# Side-chain changes in a minibinder against EutP

An exposed methionine, its flexible nonpolar side chain set among prolines and aromatic rings, marks the site considered here on the ethanolamine utilization protein EutP from Eubacteriales. The binder is a helical minibinder of 67 residues. All structures and binding outcomes below are computed predictions, with none measured in an experiment.

Target sequence: MKKSMILVGTQGSGKTTLIQRLSNDEMVYRKTQAVEYHPKIIDTPGEYLENPRYYHAIVTLSFDAKIVAFVHDSTSRDNYFPPQFASMFNQSVVGIITKTDHSEADVVRSEGWLRKAGVTTVYQVSAYSGAGIGQVAEIL

Starting binder: GMEELKEKAVKELIEVAKKHEDIKEMYKELWKAAEEIAKKAGYEDEEEIDKIAKELFWEFKDRYLSQ

Structure prediction before any mutation:
């Protein structure tokens, strides 16, 4: 069964919270369920991005999704996306910048790193405020 | 020391990167090269080789991206 999106990002990049928020926005009428994952989304372990031995595994998993999303925490001063990483995937690759309402956020830095990785379309989101979540939900 | 190994490894890994036009193949070969550098430096335990190779790749990424 083909998924809409696969999330690639380090542990702590906000992938889990993003999934929770996307589930809530799409399932407004199903407020009786706590949703820990989204049926259209593949989450990948953060270790897969952090250790290059797993890059091939990410690519293989991506065949089950229509869109690859590189998720970067705007409060992080670390970049794990190597140059042109987006070119490893045949699917469309988008960026999602998380925690953008946080006082430590540096969205320009995150965008720069995602651009060097080969991403051109970037979404800025905050799971706390809900900003940008609807735009990401539209491409699922 | 580890600093000297990192300096040598970065130079070798940049050259590996230049040899490959296909990004998928390039990153596969970069990982193999990082592992081989760790082995040639005398690390024999599989877990430690992986740890060192990862550190070498990380140093390459940081230096390569910063340029």
């Amino acid at each position: 069964m083909k998924k809409s999106m696969i999330l690639v990002g380090t542990q702590g990049s906000g992938k889990t919270t993003l999934i929770q928020r996307l589930s809530n926005d799409e399932m407004v009428y199903r407020k009786t369920q706590a949703v820990e994952y989204h049926p259209k989304i593949i989450d990948t372990p953060g270790e897969y991005l952090e250790n290059p031995r797993y890059y091939h595994a990410i690519v293989t998993l991506s065949f089950d999704a229509k869109i690859v999303a590189f998720v970067h925490d705007s409060t992080s001063r670390d970049n794990y996306f190597p140059p042109q990483f987006a070119s490893m995937f045949n699917q469309s690759v988008v960026g999602i910048i998380t925690k953008t309402d946080h006082s430590e956020a540096d969205v320009v830095r995150s965008e720069g790193w995602l651009r060097k990785a080969g991403v051109t379309t970037v979404y800025q989101v905050s799971a706390y405020s809900g900003a940008g979540i609807g735009q990401v939900a539209e491409i699922l | 020391g580890m600093e000297e190994l990192k300096e040598k490894a970065v130079k070798e890994l940049i050259e590996v990167a230049k040899k490959h036009e296909d990004i998928k193949e390039m990153y596969k070969e970069l990982w193999k090269a990082a592992e081989e550098i760790a082995k040639k430096a005398g690390y024999e335990d599989e877990e430690e080789i992986d740890k060192i190779a990862k550190e070498l790749f990380w140093e390459f990424k940081d230096r390569y991206l910063s340029q």

The binder faces the target with its second and third helices. On helix 2, I23, K24 and Y27 gather around that methionine, target M88, while W31 lies against target P52 and R53. Helix 3 runs from D50, which pairs with target R53, to L65, which rests on target P83. Each trial alters the working design, meaning the best binder so far, and is compared with it.

Trial 1. W58L sharply decreases predicted affinity. The tryptophan on helix 3 lies against target N79 and Y80 and hydrogen bonds to the backbone of target E50. Leucine has neither the broad ring nor its hydrogen bond donor, which may explain why no reliable bound arrangement emerges. W58 stays.

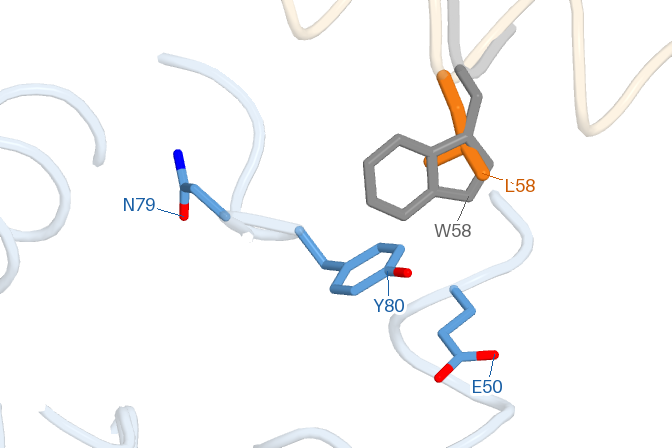
W58L near target E50, N79 and Y80, with the old side chain gray, the new one orange and target residues blue. These views use one predicted model apiece and draw its polar contacts as dashes; a bond that most other predictions lack is treated as absent in the text.

Trial 2. L65I leaves predicted affinity about the same. Both isomers rest on target P83 from the end of helix 3, suggesting that this proline accepts either branching pattern in a nonpolar partner. The working design keeps leucine.

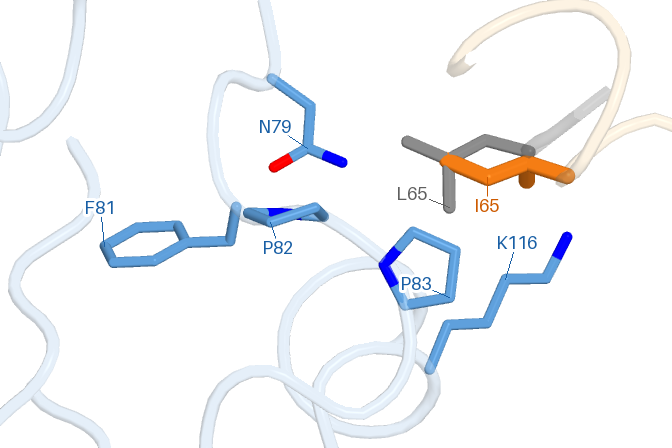
L65I beside target P82, P83 and K116.

Trial 3. With K24Y, predicted affinity increases. The lysine on helix 2 meets only target M88, whereas tyrosine also reaches target H56 and V59. Its ring probably covers this largely nonpolar patch better than a slender, charged chain does. K24Y enters the working design.

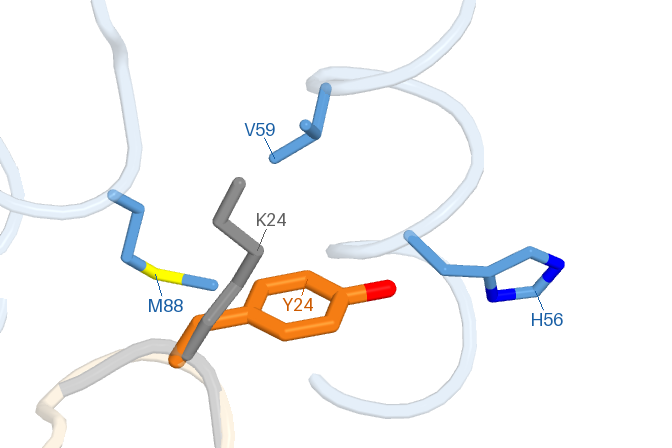
K24Y with target H56, V59 and M88.

Trial 4. K61V is predicted to be advantageous. On helix 3, lysine hydrogen bonds to the backbone of target N79 and leans on target P82, while valine only grazes P82 and P83. Nearby, binder W58 settles against target P82, giving up its contact with target P52 and its hydrogen bond to target E50. The benefit may come from this repacking, or from removing a charge beside the prolines. K61V is carried forward.

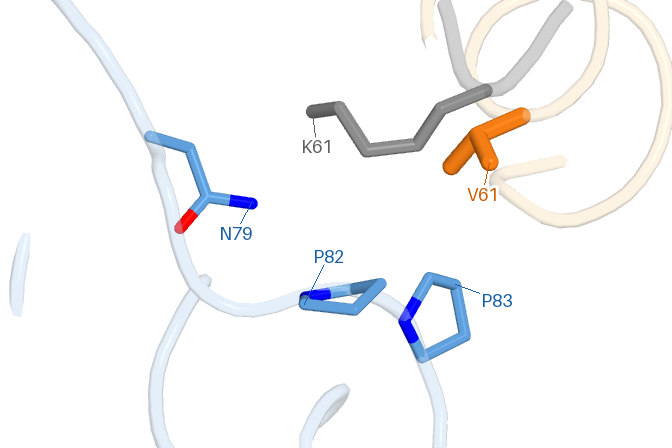
K61V near target N79, P82 and P83.

Trial 5. I23V is predicted to be tolerated, with no clear gain. The shorter helix 2 side chain still meets target Q84 and trades target S87 for M88, apparently an even exchange. I23 is retained.

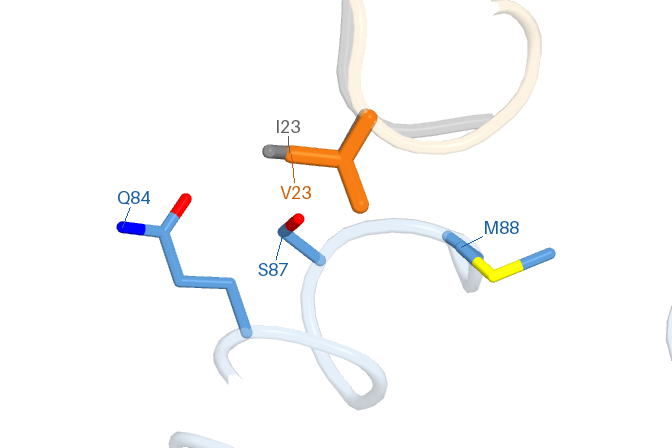
I23V beside target Q84, S87 and M88.

Trial 6. Y27M+D50N+V61L+S66T is predicted to be severely damaging. Methionine cannot reproduce the hydrogen bond from binder Y27 to the backbone of target P83, and neutral asparagine replaces the salt bridge to target R53 with a hydrogen bond. Binder L61 meets target P82, and T66 brushes target Q84. The whole binder shifts, taking its I23 off target Q84 and S87 and its Y24 off target V59. Lost polar anchors could explain this, but no single substitution can be blamed. None is kept.

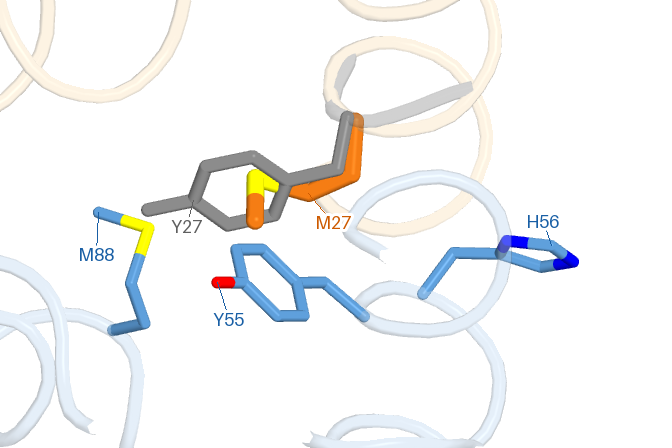
Y27M with target Y55, H56 and M88, the old binder superimposed on the new pose.

Trial 7. Predicted affinity decreases with I23V+Y24F+K54R+S66K. Binder V23 and F24 keep their predecessors' partners, R54 adds a hydrogen bond to the backbone of target E50, and K66 loses the serine's faint contact with target P83 and K116. These small differences do not explain the decline, and the set is dropped.

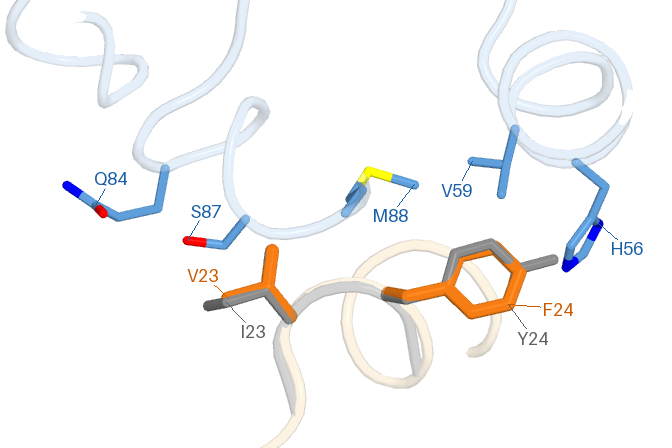
Y24F and I23V with target H56, V59, Q84, S87 and M88.

Trial 8. E35Y makes little difference to predicted affinity. The glutamate on helix 2 forms a salt bridge with target R53, while tyrosine finds no lasting partner. That bridge may be dispensable because binder D50 also pairs with the arginine. E35 stays.

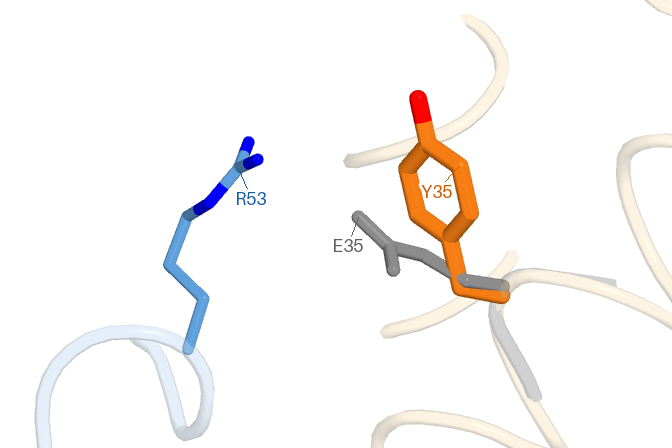
E35Y near target R53.

Trial 9. Y24R+K28F+E44K+K54T increases predicted affinity. On helix 2, F28 replaces a lysine that has no stable contact and lies against target Y55, H56 and M88, a plausible home for an aromatic ring. Binder R24 leaves target H56 but keeps V59 and M88, adding a hydrogen bond to the M88 backbone. On helix 3, position 54 switches from target N51 to P52, while loop position 44 remains off the interface. Binder Y27 also gains contact with target M88, and D50 fits more closely against target N51 and R53. The contributions cannot be separated here, and all four substitutions join the working design.

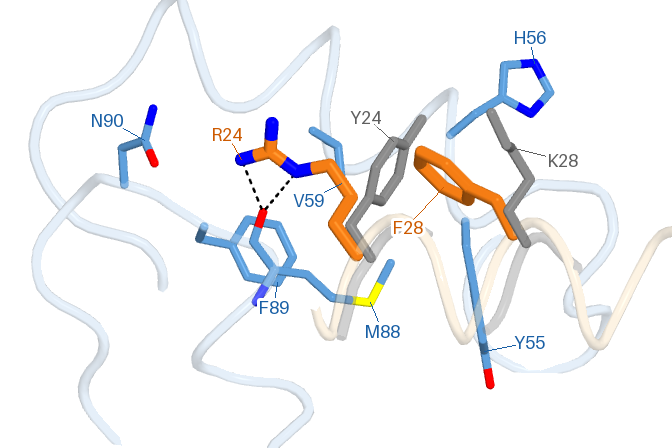
Y24R and K28F with target Y55, H56, V59 and M88.

Trial 10. Y27L causes a large decrease in predicted affinity. Leucine still touches target P82 from helix 2, but loses target M88 and the hydrogen bond to the backbone of target P83. Binder I23 and D50 also shed contacts, although W58 gains target F81. Tyrosine seems suited here because its ring spans nonpolar surface while its hydroxyl can reach the target backbone. Y27 is kept.

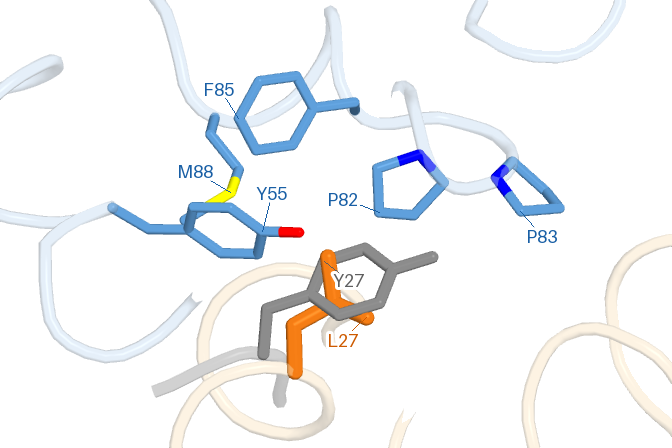
Y27L among target Y55, P82, P83 and M88.

Trial 11. R24T is predicted to be tolerated. Threonine stays against target M88 but loses the backbone hydrogen bond there and the contact with target V59. Elsewhere, the backbone of binder S66 gains a hydrogen bond to target K116. With binder F28 now covering the neighboring surface, a long side chain at position 24 may matter less. The working design retains R24.

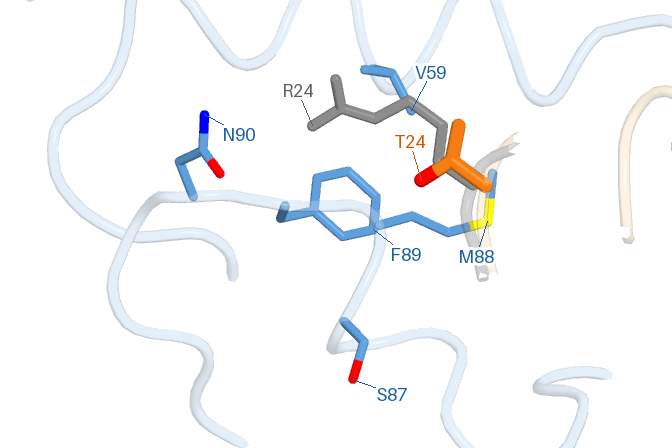
R24T near target V59, S87 and M88.

Trial 12. After V16I, predicted affinity is essentially unchanged. Neither side chain engages the target from this helix 1 position, so the extra carbon presumably has nothing to offer the interface. V16 remains.

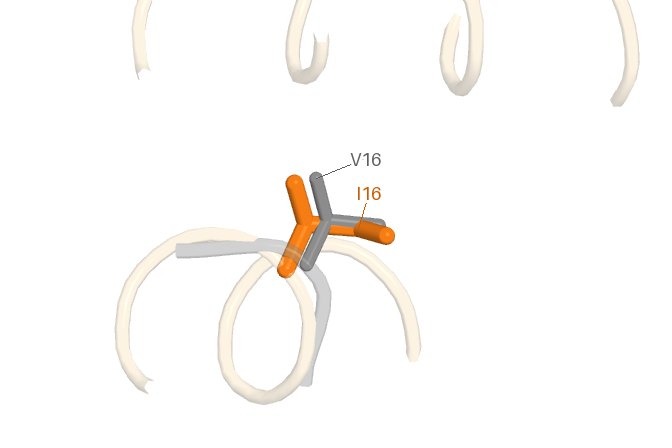
V16I, with no target residue close enough to be drawn.

Trial 13. F28H is predicted to be strongly damaging. The smaller, more polar histidine holds none of phenylalanine's contacts with target Y55, H56 and M88. Binder Y27 also loses target M88, although binder I23 picks it up. Aromatic character alone thus appears insufficient, and this patch probably prefers a hydrophobic ring. F28 stays.

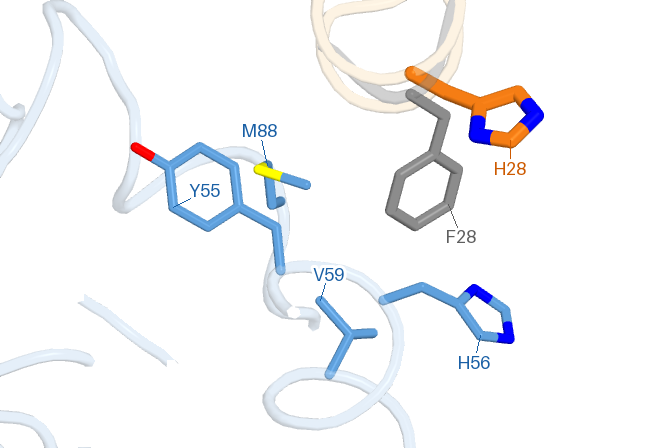
F28H with target Y55, H56, V59 and M88.

Trial 14. S66W decreases predicted affinity. Near the binder's C terminus, serine only skims target P83 and K116, whereas tryptophan lies against both and reaches target W113. At the other end of helix 3, however, binder D50 loses its hydrogen bond and packing with target N51. Added bulk at one end may unsettle the other, so the new contacts come at a price. S66 is retained.

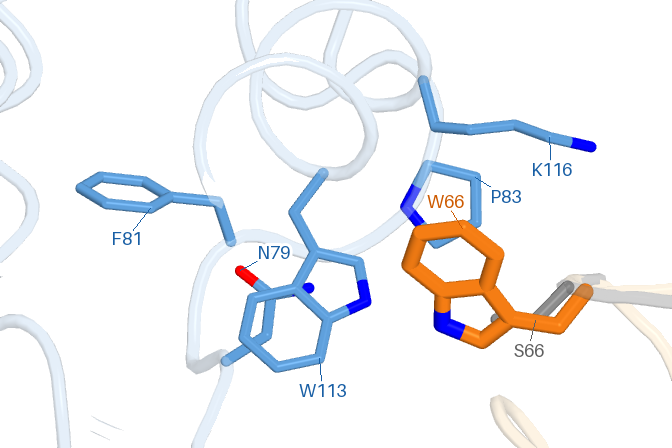
S66W beside target P83, W113 and K116.

Trial 15. Predicted affinity holds steady with W31V. Valine on helix 2 keeps the contacts with target P52 and R53 and adds Y55, while binder F28 gains target V59. A compact nonpolar group appears sufficient here, but without a clear benefit the working design keeps W31.

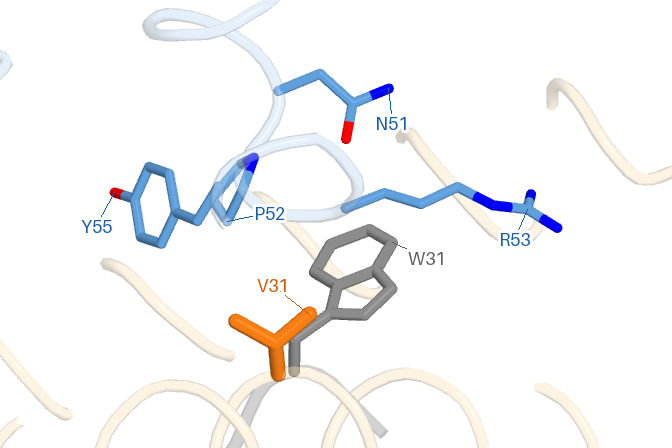
W31V with target P52, R53 and Y55.

Trial 16. I23Y is predicted to be neutral. Tyrosine keeps target Q84 and loses S87. Since valine is also tolerated, this position seems fairly indifferent to side-chain size. I23 stays.

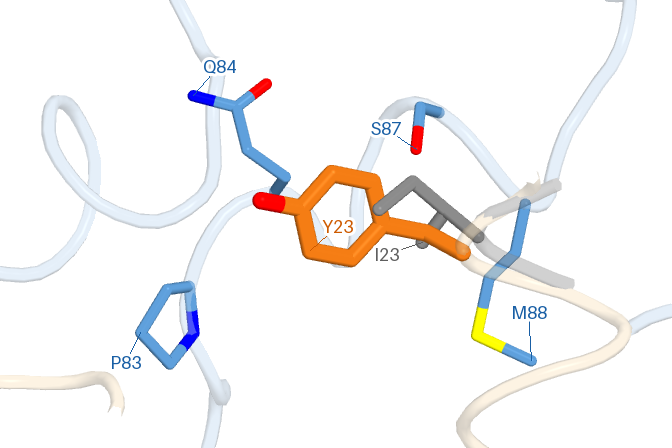
I23Y near target Q84, S87 and M88.

Trial 17. R24L+E35S+F57Y+L65A greatly decreases predicted affinity. Binder L24 spreads over target Y55, H56, V59 and M88 without the arginine's backbone hydrogen bond, and binder F28 loses target Y55 and M88. Binder S35 gives up the salt bridge to target R53, Y57 adds a hydrogen bond to target Y55, and A65 still touches target P83. Binder W58 regains its hydrogen bond to target E50. Leucine may compete with F28 for the same surface, though the combined change leaves the cause uncertain. The set is discarded.

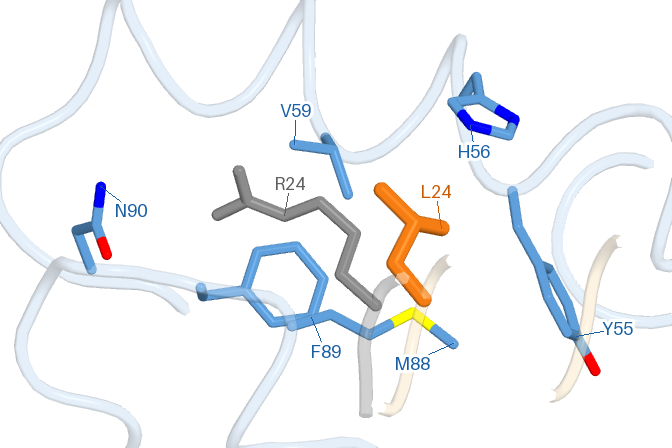
R24L with target Y55, H56, V59 and M88.

The best design overall is the working design from trial 9, whose predicted affinity is far higher than that of the starting binder. Relative to the start, it carries K24R+K28F+E44K+K54T+K61V.

Final binder: GMEELKEKAVKELIEVAKKHEDIREMYFELWKAAEEIAKKAGYKDEEEIDKIATELFWEFVDRYLSQ

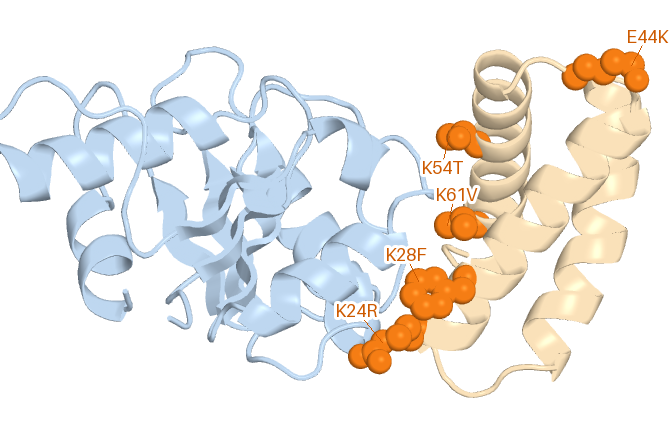
The final complex, with the target pale blue, the binder pale orange and side chains that differ from the start as orange spheres.

Against this site, the predictions favor an interface carried by aromatic side chains at binder positions 27, 28 and 58. Tyrosine at 27 spans target P82 and M88 and hydrogen bonds to the P83 backbone. Phenylalanine at 28 covers target Y55, H56 and M88, and tryptophan at 58 lies against target Y80 and P82. Beside them, valine is preferred to lysine at binder position 61. Aspartate at 50, paired with target R53, and phenylalanine at 57, against target P52 and Y55, are reasonable to keep, though neither is tested alone.

The predictions allow more freedom at binder positions 23, 31, 35 and 65, and accept arginine or threonine at 24 when F28 is present. They argue against leucine at 27 or 58, histidine at 28 and tryptophan at 66, and more tentatively against any neighboring side chain that crowds F28 off its patch.